# Editing a nanobody against a plasmid stabilization protein

The nanobody covered a β-sheet face of its target, a plasmid stabilization protein from the Microgenomates group, along with a neighboring loop and the start of a helix. This surface had a hydrophobic center with both acidic and basic residues around it. Every structure and outcome described here was computed by a model, and none was measured in an experiment.

Target sequence: MYSLTYSPRAQKALRKLPKEYQSLILKKLAALRDNPKPRGYDKIAARMPPLYRIRIGDYRVFYFIDEQLKEVIVVDVKRRTTQTYRH

Starting nanobody: QVQLQESGGGLVQAGGSLRLSCAASGTIDDILEMGWYRQAPGKEREFVATISDGGSTNYADSVKGRFTISRDNAKNTVYLQMNSLKPEDTAVYYCAVGVKIVGSPTMRPLYWGQGTQVTVSS

Backbone model:
């Protein structure tokens, strides 16, 4: 079971969310303690250390995994933009 | 595929100065901090200095006023200017990349360079 920690940026972003989304996101983040690579996760492999991403509704959550310490470090929460990705 | 390359280590007499550099290859996200740690023979690796993407700095008490960390974001490079060097500053100096964590005064290191030797003779 992984421990879950937060950067100040992630904590600030979570506090700014509407209360309903805070509850949803916190529930999904708690699940990362059991499985830090849930269905639908992304690994941004061009980065070192590897940065992981999951989507929760209109939001994306970014985190690192320390496998030696069994720790998930949540580093940012961003609202999904309406910018179009062409293909 | 960030790689950290340290340089600038060497032998210097007490009271002298050295400037360490650490160039990062690859992308360093603005959520990451860069910093310097050191390890003397027979001792644990200890924090020296850290700098955020926005330029906020933090120093170990043992180096405050003597060491200055700086960052060139265009070059993805962090520097450590070491002045008034003492024999007790002798160590392998490591560049690190890490992330700030709630409740910690220093970053959580996630990736390390190979280290560069600094030797201060009396």
């Amino acid at each position: 079971m992984y421990s879950l920690t937060y950067s100040p940026r992630a904590q600030k972003a979570l506090r700014k969310l509407p209360k309903e989304y805070q509850s949803l996101i916190l529930k999904k983040l708690a699940a990362l303690r059991d499985n830090p690579k849930p269905r639908g996760y992304d690994k941004i492999a061009a980065r070192m250390p590897p940065l992981y991403r999951i989507r929760i509704g209109d939001y994306r959550v970014f985190y690192f995994i320390d496998e030696q310490l069994k720790e998930v470090i949540v580093v940012d929460v961003k609202r999904r933009t309406t910018q179009t990705y062409r293909h | 595929q960030v790689q950290l390359q340290e340089s600038g280590g060497g032998l210097v007499q007490a009271g002298g100065s050295l400037r360490l550099s650490c160039a990062a290859s690859g992308t360093i996200d603005d959520i990451l901090e860069m910093g310097w740690y050191r390890q003397a023979p027979g001792k644990e690796r200890e924090f020296v200095a850290t700098i955020s993407d926005g330029g906020s700095t933090n120093y170990a008490d043992s180096v405050k006023g003597r060491f200055t960390i700086s960052r060139d974001n265009a070059k993805n490079t962090v520097y450590l200017q070491m002045n008034s060097l003492k024999p007790e500053d002798t160590a392998v100096y490591y560049c690190a990349v890490g992330v700030k964590i709630v409740g910690s005064p220093t970053m959580r290191p996630l990736y390390w360079g190979q280290g560069t030797q600094v030797t201060v003779s009396s």

Residues are numbered sequentially along each chain, not by an antibody scheme. Each candidate was made from the current lead, the best design up to that point, and compared with it. All edits were in the binder, which initially engaged the target mainly through its CDR1 and CDR3 loops.

## D30S

Our calculations indicated that D30S was neutral toward complex formation. Asp30 in CDR1 had formed a salt bridge with target Arg9, whereas serine found no steady partner. The bridge apparently contributed little, as is common when water competes for charged groups.

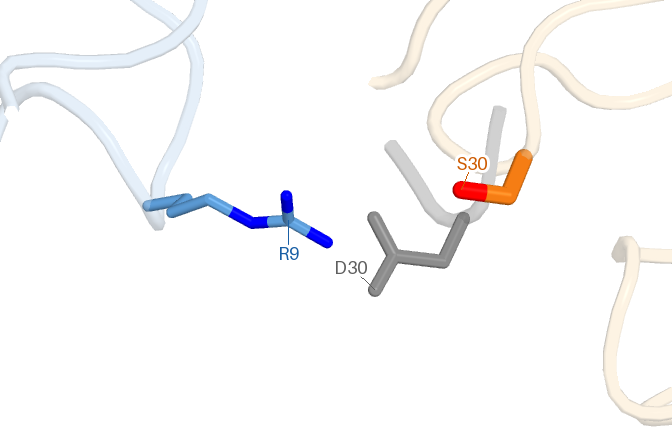
D30S is shown beside target Arg9, with the old side chain in gray, the new one in orange and the target in blue. Only one of the repeated predictions is pictured each time, with dashes for its possible hydrogen bonds; the text goes by what most predictions agree on, which may be fewer bonds.

## L110V

The predicted effect of L110V was to reduce binding. Leu110 in CDR3 had rested against target Pro49 and Phe64. The model could not place the variant reliably, so its contacts were unknown, but the shorter valine may have reached this hydrophobic patch less well.

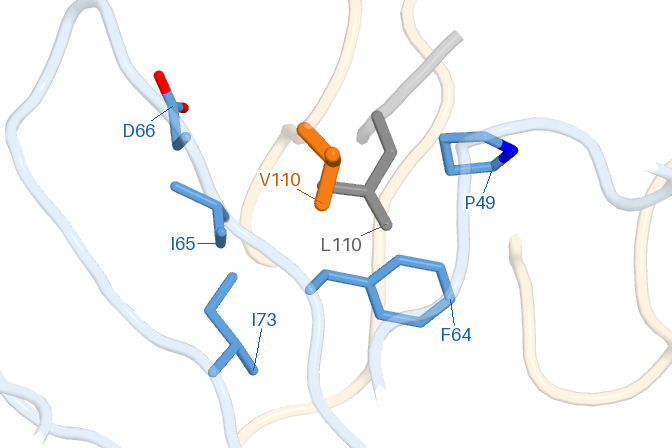
L110V is shown with target Pro49, Phe64, Ile65, Asp66 and Ile73.

## D29G and D30S

In modelled binding, D29G with D30S presumably left the nanobody on par with the current lead. The CDR1 aspartates gave up their salt bridges, Asp29 to target Arg47 and Asp30 to target Arg9, and their replacements only grazed those arginines. Neither charge seemed essential.

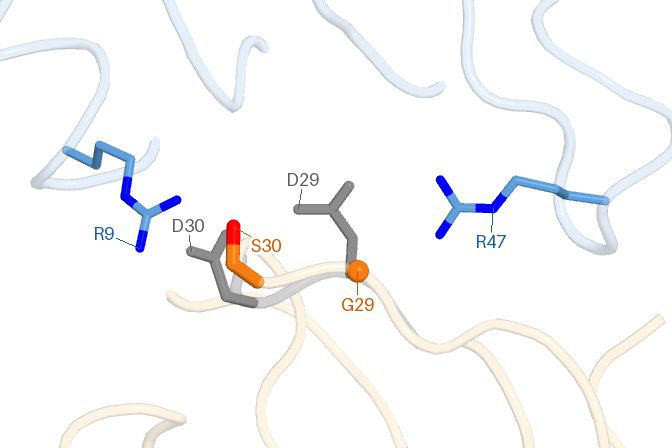
D29G and D30S are shown with target Arg9 and Arg47.

## D29Y and D30T

Per the model, D29Y with D30T probably did not alter affinity. Binder Tyr29 hydrogen-bonded to the backbone of target Ile44 and Arg47 and lay against Arg47, Met48, Pro49, Leu51 and Phe64. Binder Thr30 only brushed the target. The added packing may simply have offset the lost salt bridges and the cost of fitting a ring there.

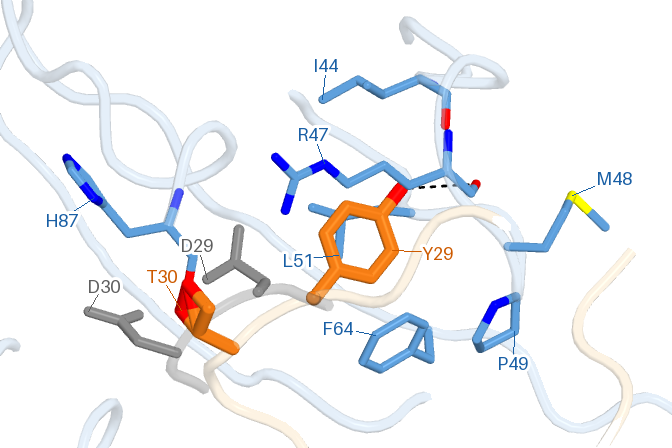
D29Y and D30T are shown with target Ile44, Arg47, Met48, Pro49, Leu51, Phe64 and His87.

## I31Y

According to the prediction, I31Y made the binder better at holding the target. Ile31 in CDR1 had contacted target Arg9, Phe64 and Val75. Tyrosine kept Arg9 and Val75, reached target Leu51 and Asp76, and hydrogen-bonded to Asp76. A broad ring with a polar tip plausibly suited this spot, where hydrophobic surface met charged residues. This candidate became the current lead.

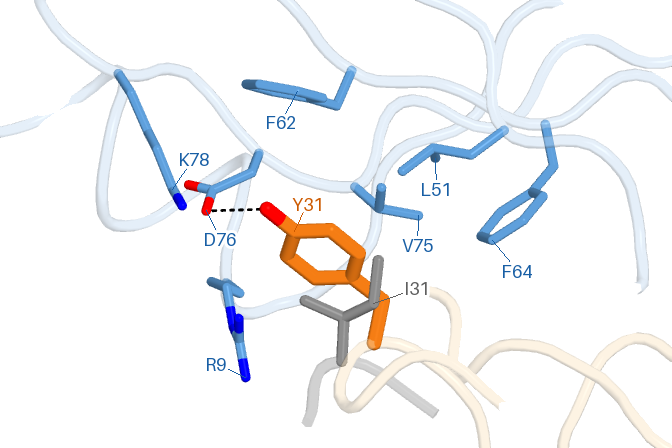
I31Y is shown with target Arg9, Leu51, Phe62, Phe64, Val75, Asp76 and Lys78.

## K100R

Our calculations indicated that K100R neither favored nor disfavored complex formation. Both side chains at this CDR3 position leaned on target Pro8, suggesting that either aliphatic stalk would serve. Binder Thr27 also picked up a contact with target Arg47, but the edit was not kept.

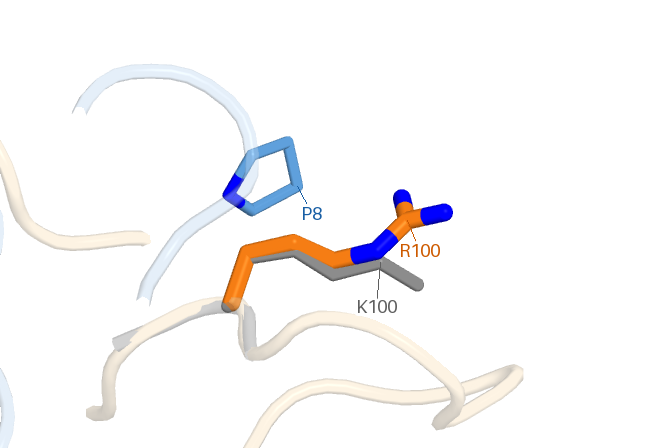
K100R is shown with target Pro8.

## R108G

Relative to the current lead, R108G sharply reduced predicted binding. Arg108 in CDR3 had formed a salt bridge with target Glu71, and no dependable binding geometry emerged for the variant. Loss of the charge pair was a likely cause, although glycine could also have loosened the loop.

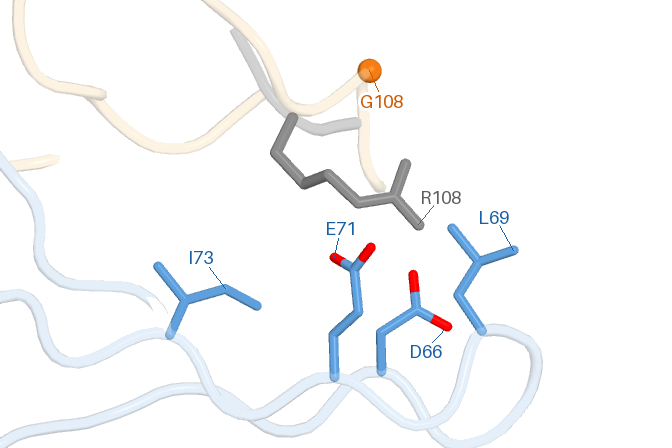
R108G is shown with target Asp66, Leu69, Glu71 and Ile73.

## S104R

S104R presumably left the binder level with the current lead in computed binding. Neither serine nor arginine at this CDR3 position made lasting contact with the target, so the added charge had no evident partner. Binder Val102 lost its contact with target Ser7 at no apparent cost.

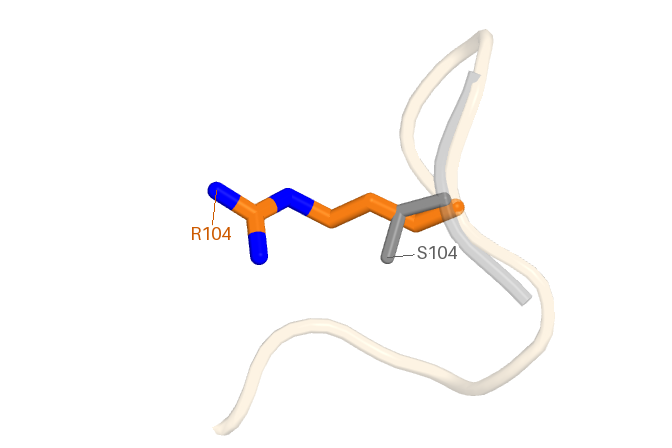
S104R is shown with no target residue near enough to be drawn.

## I101E

Per the model, I101E probably lowered affinity. Ile101 in CDR3 had lightly touched target Thr5 through Pro8 and Ile73, while glutamate only skimmed Pro8. Next door, binder Lys100 lost its packing against Pro8, and binder Val102 lost its backbone hydrogen bond with target Tyr6. A charge here may have unsettled the loop's pairing with that strand.

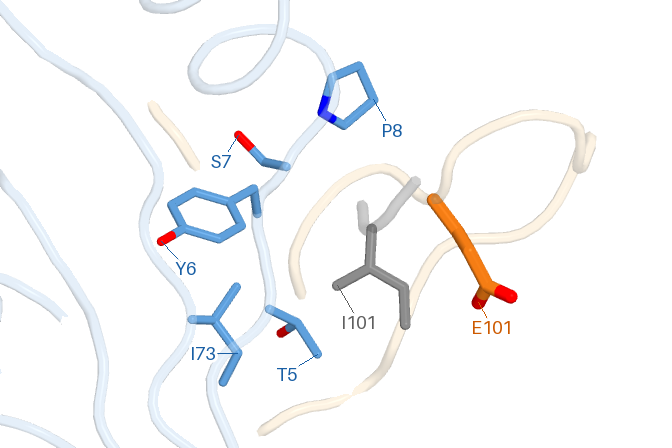
I101E is shown with target Thr5, Tyr6, Ser7, Pro8 and Ile73.

## D29N and D30W

According to the prediction, D29N with D30W improved the binder's hold on the target. Binder Asn29 traded the salt bridge with target Arg47 for a backbone-to-backbone hydrogen bond with Met48 and packing against Phe64. Binder Asp30 had no stable contact in the current lead, whereas Trp30 lay against target Arg47.

Binder Thr27 and Ile28 also engaged Arg47, although binder Leu110 slipped off target Pro49 and Phe64. CDR1 seemed to have settled more closely along the target loop, but neither edit could be credited alone. Both joined I31Y in the current lead.

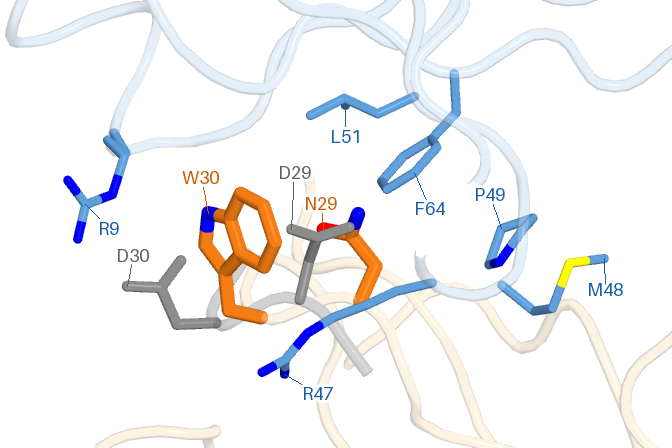
D29N and D30W are shown with target Arg9, Arg47, Met48, Pro49, Leu51 and Phe64.

## N29D and Y31D

Our calculations indicated that N29D with Y31D strongly disfavored complex formation. Binder Asp29 made no steady contact, and Asp31 replaced the tyrosine's broad packing with a salt bridge to target Arg9. The nanobody shifted on the target, and its Thr27 and Ile28 let go of target Arg47. The new charge pair evidently could not make up for these losses.

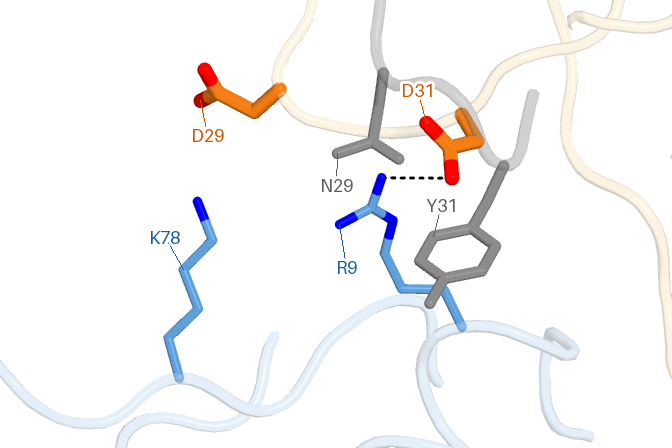
N29D and Y31D are shown with target Arg9 and Lys78, with the old binder laid onto the new pose.

## N29M

What N29M did to predicted binding was reduce it. Methionine kept neither the backbone hydrogen bond with target Met48 nor the contact with target Phe64, and binder Thr27 changed how it bonded to Met48. Although the lost bond belonged to the backbone, asparagine may have supported the loop shape that allowed it.

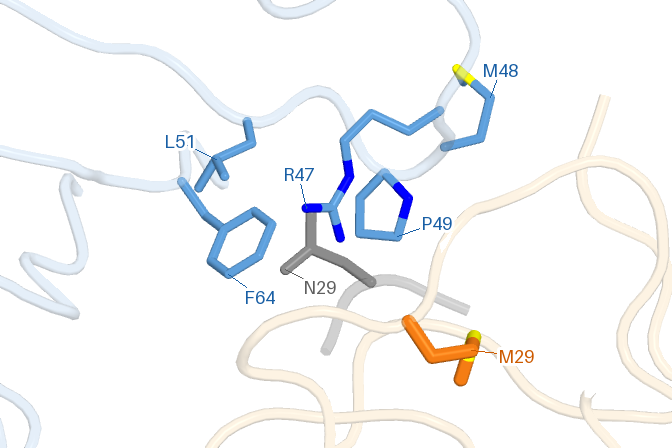
N29M is shown with target Arg47, Met48, Pro49, Leu51 and Phe64.

## Y31V and V99F

In modelled binding, Y31V with V99F presumably made the nanobody inferior to the current lead. Binder Val31 retained only target Val75 among the tyrosine's partners. In CDR3, Phe99 extended its position's reach from target Ile73 to Pro49, Phe64 and Val75. The loss at position 31 may have outweighed that gain, but V99F was never tried alone.

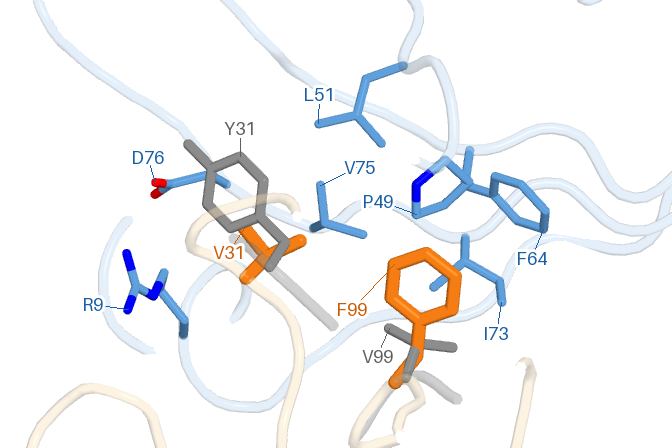
Y31V and V99F are shown with target Arg9, Pro49, Leu51, Phe64, Ile73, Val75 and Asp76.

## N29Y and Y31L

Per the model, N29Y with Y31L probably lowered affinity by a wide margin. Binder Tyr29 packed broadly and hydrogen-bonded to the backbone of target Met48 and Pro49, but CDR1's own backbone bonds to target Arg47 and Met48 disappeared. Binder Leu31 lacked the tyrosine's contacts with target Leu51 and Phe64 and its hydrogen bond to Asp76. Either disruption could have contributed.

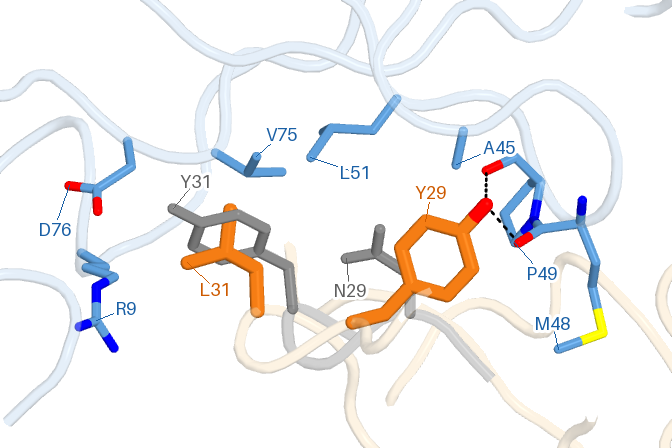
N29Y and Y31L are shown with target Arg9, Ala45, Met48, Pro49, Leu51, Val75 and Asp76.

## L32N

According to the prediction, L32N made the binder much worse at holding the target. Leu32 in CDR1 had covered target Pro49 and Phe64, while the similarly sized but polar asparagine found no stable contact. The backbone bonds from binder residues 27 to 29 to the target loop also vanished, suggesting that the leucine had anchored this whole stretch.

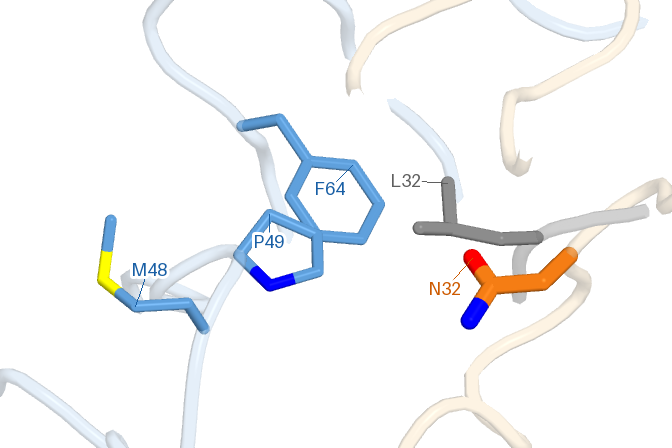
L32N is shown with target Met48, Pro49 and Phe64.

## T27V and Y31F

Our calculations indicated that T27V with Y31F was neutral toward complex formation. Val27 in CDR1 preserved the threonine's contacts with target Arg47 and Met48. Binder Phe31 lost target Arg9 and Asp76, but stayed on Leu51, Phe64 and Val75 and added Pro49. Unless the edits compensated for each other, the ring mattered more than its hydroxyl. Neither was kept.

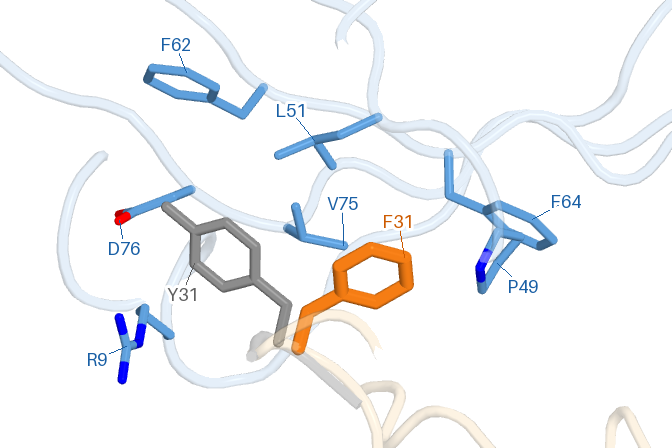
Y31F is shown with target Arg9, Pro49, Leu51, Phe62, Phe64, Val75 and Asp76.

## L110W

The predicted effect of L110W was to improve binding greatly. In the current lead, Leu110 had only grazed target Asp66 and Ile73. Tryptophan spread across target Pro49, Phe64, Ile65, Asp66 and Ile73 and hydrogen-bonded to Asp66. Its large indole probably filled space that leucine had left open, while offering an NH to the acidic edge. This candidate became the current lead.

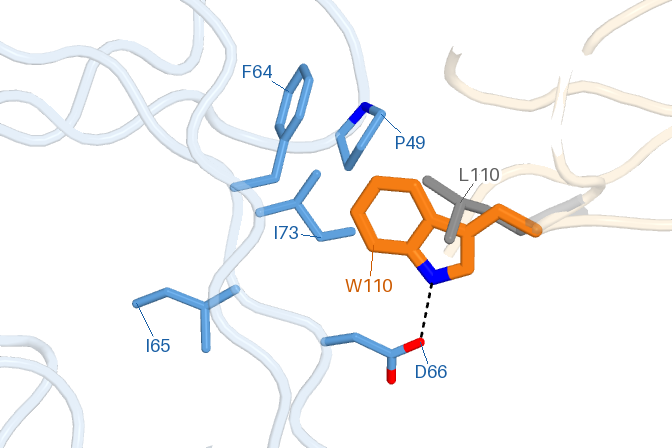
L110W is shown with target Pro49, Phe64, Ile65, Asp66 and Ile73.

## N29I and Y31R

In computed binding, N29I with Y31R presumably left the nanobody far inferior to the current lead. Binder Ile29 had no steady partner, and CDR1's backbone pairing with the target loop was lost. Binder Arg31 formed a salt bridge with target Asp76, but lost Leu51 and Phe64 and sat near target Arg9 and Lys78. Charge repulsion may have compounded the lost contacts.

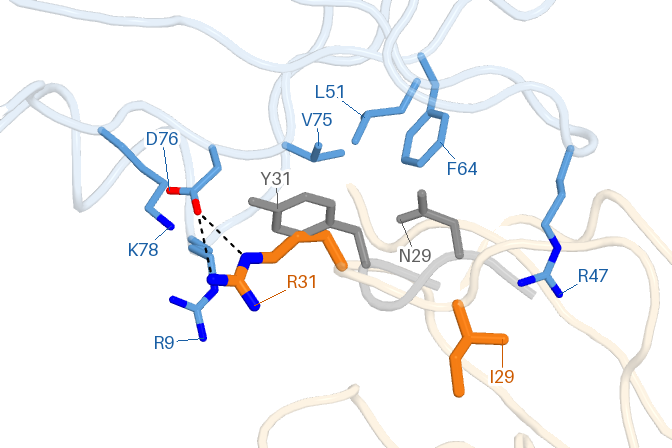
N29I and Y31R are shown with target Arg9, Arg47, Leu51, Phe64, Val75, Asp76 and Lys78.

## The resulting design

The best design carried D29N, D30W, I31Y and L110W. It was predicted to bind far better than the starting nanobody, and its interface was modelled with confidence.

Final nanobody: QVQLQESGGGLVQAGGSLRLSCAASGTINWYLEMGWYRQAPGKEREFVATISDGGSTNYADSVKGRFTISRDNAKNTVYLQMNSLKPEDTAVYYCAVGVKIVGSPTMRPWYWGQGTQVTVSS

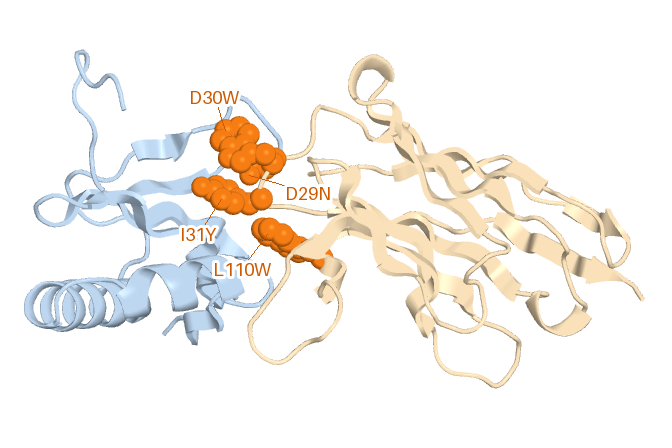
The whole final complex is shown with the target in pale blue, the binder in pale orange and the side chains that differ from the start as orange spheres.

## What this target wants from a binder

The predictions favored covering the hydrophobic surface around target Phe64 from both loops, with an aromatic ring at binder position 31, leucine at 32 and tryptophan at 110. They also favored backbone pairing, between CDR1 and target Arg47 and Met48, and between binder Val102 and target Tyr6. Binder Asn29 and Ile101 appeared to support those respective pairings. Binder Trp30 arrived with Asn29 but was not among the final contacts, so its own value remained uncertain.

Among the binder's charges, the predictions favored keeping Arg108 opposite target Glu71, while the original CDR1 salt bridges were dispensable and positions 100 and 104 tolerated arginine. They argued against shrinking position 110, making 32 polar, putting an acid at 101 or replacing Asn29 with methionine. Every candidate that swapped the ring at 31 for an aliphatic or charged side chain also fared worse, though always alongside another edit. In those candidates, new salt bridges or extra packing did not make up for the contacts that CDR1 lost.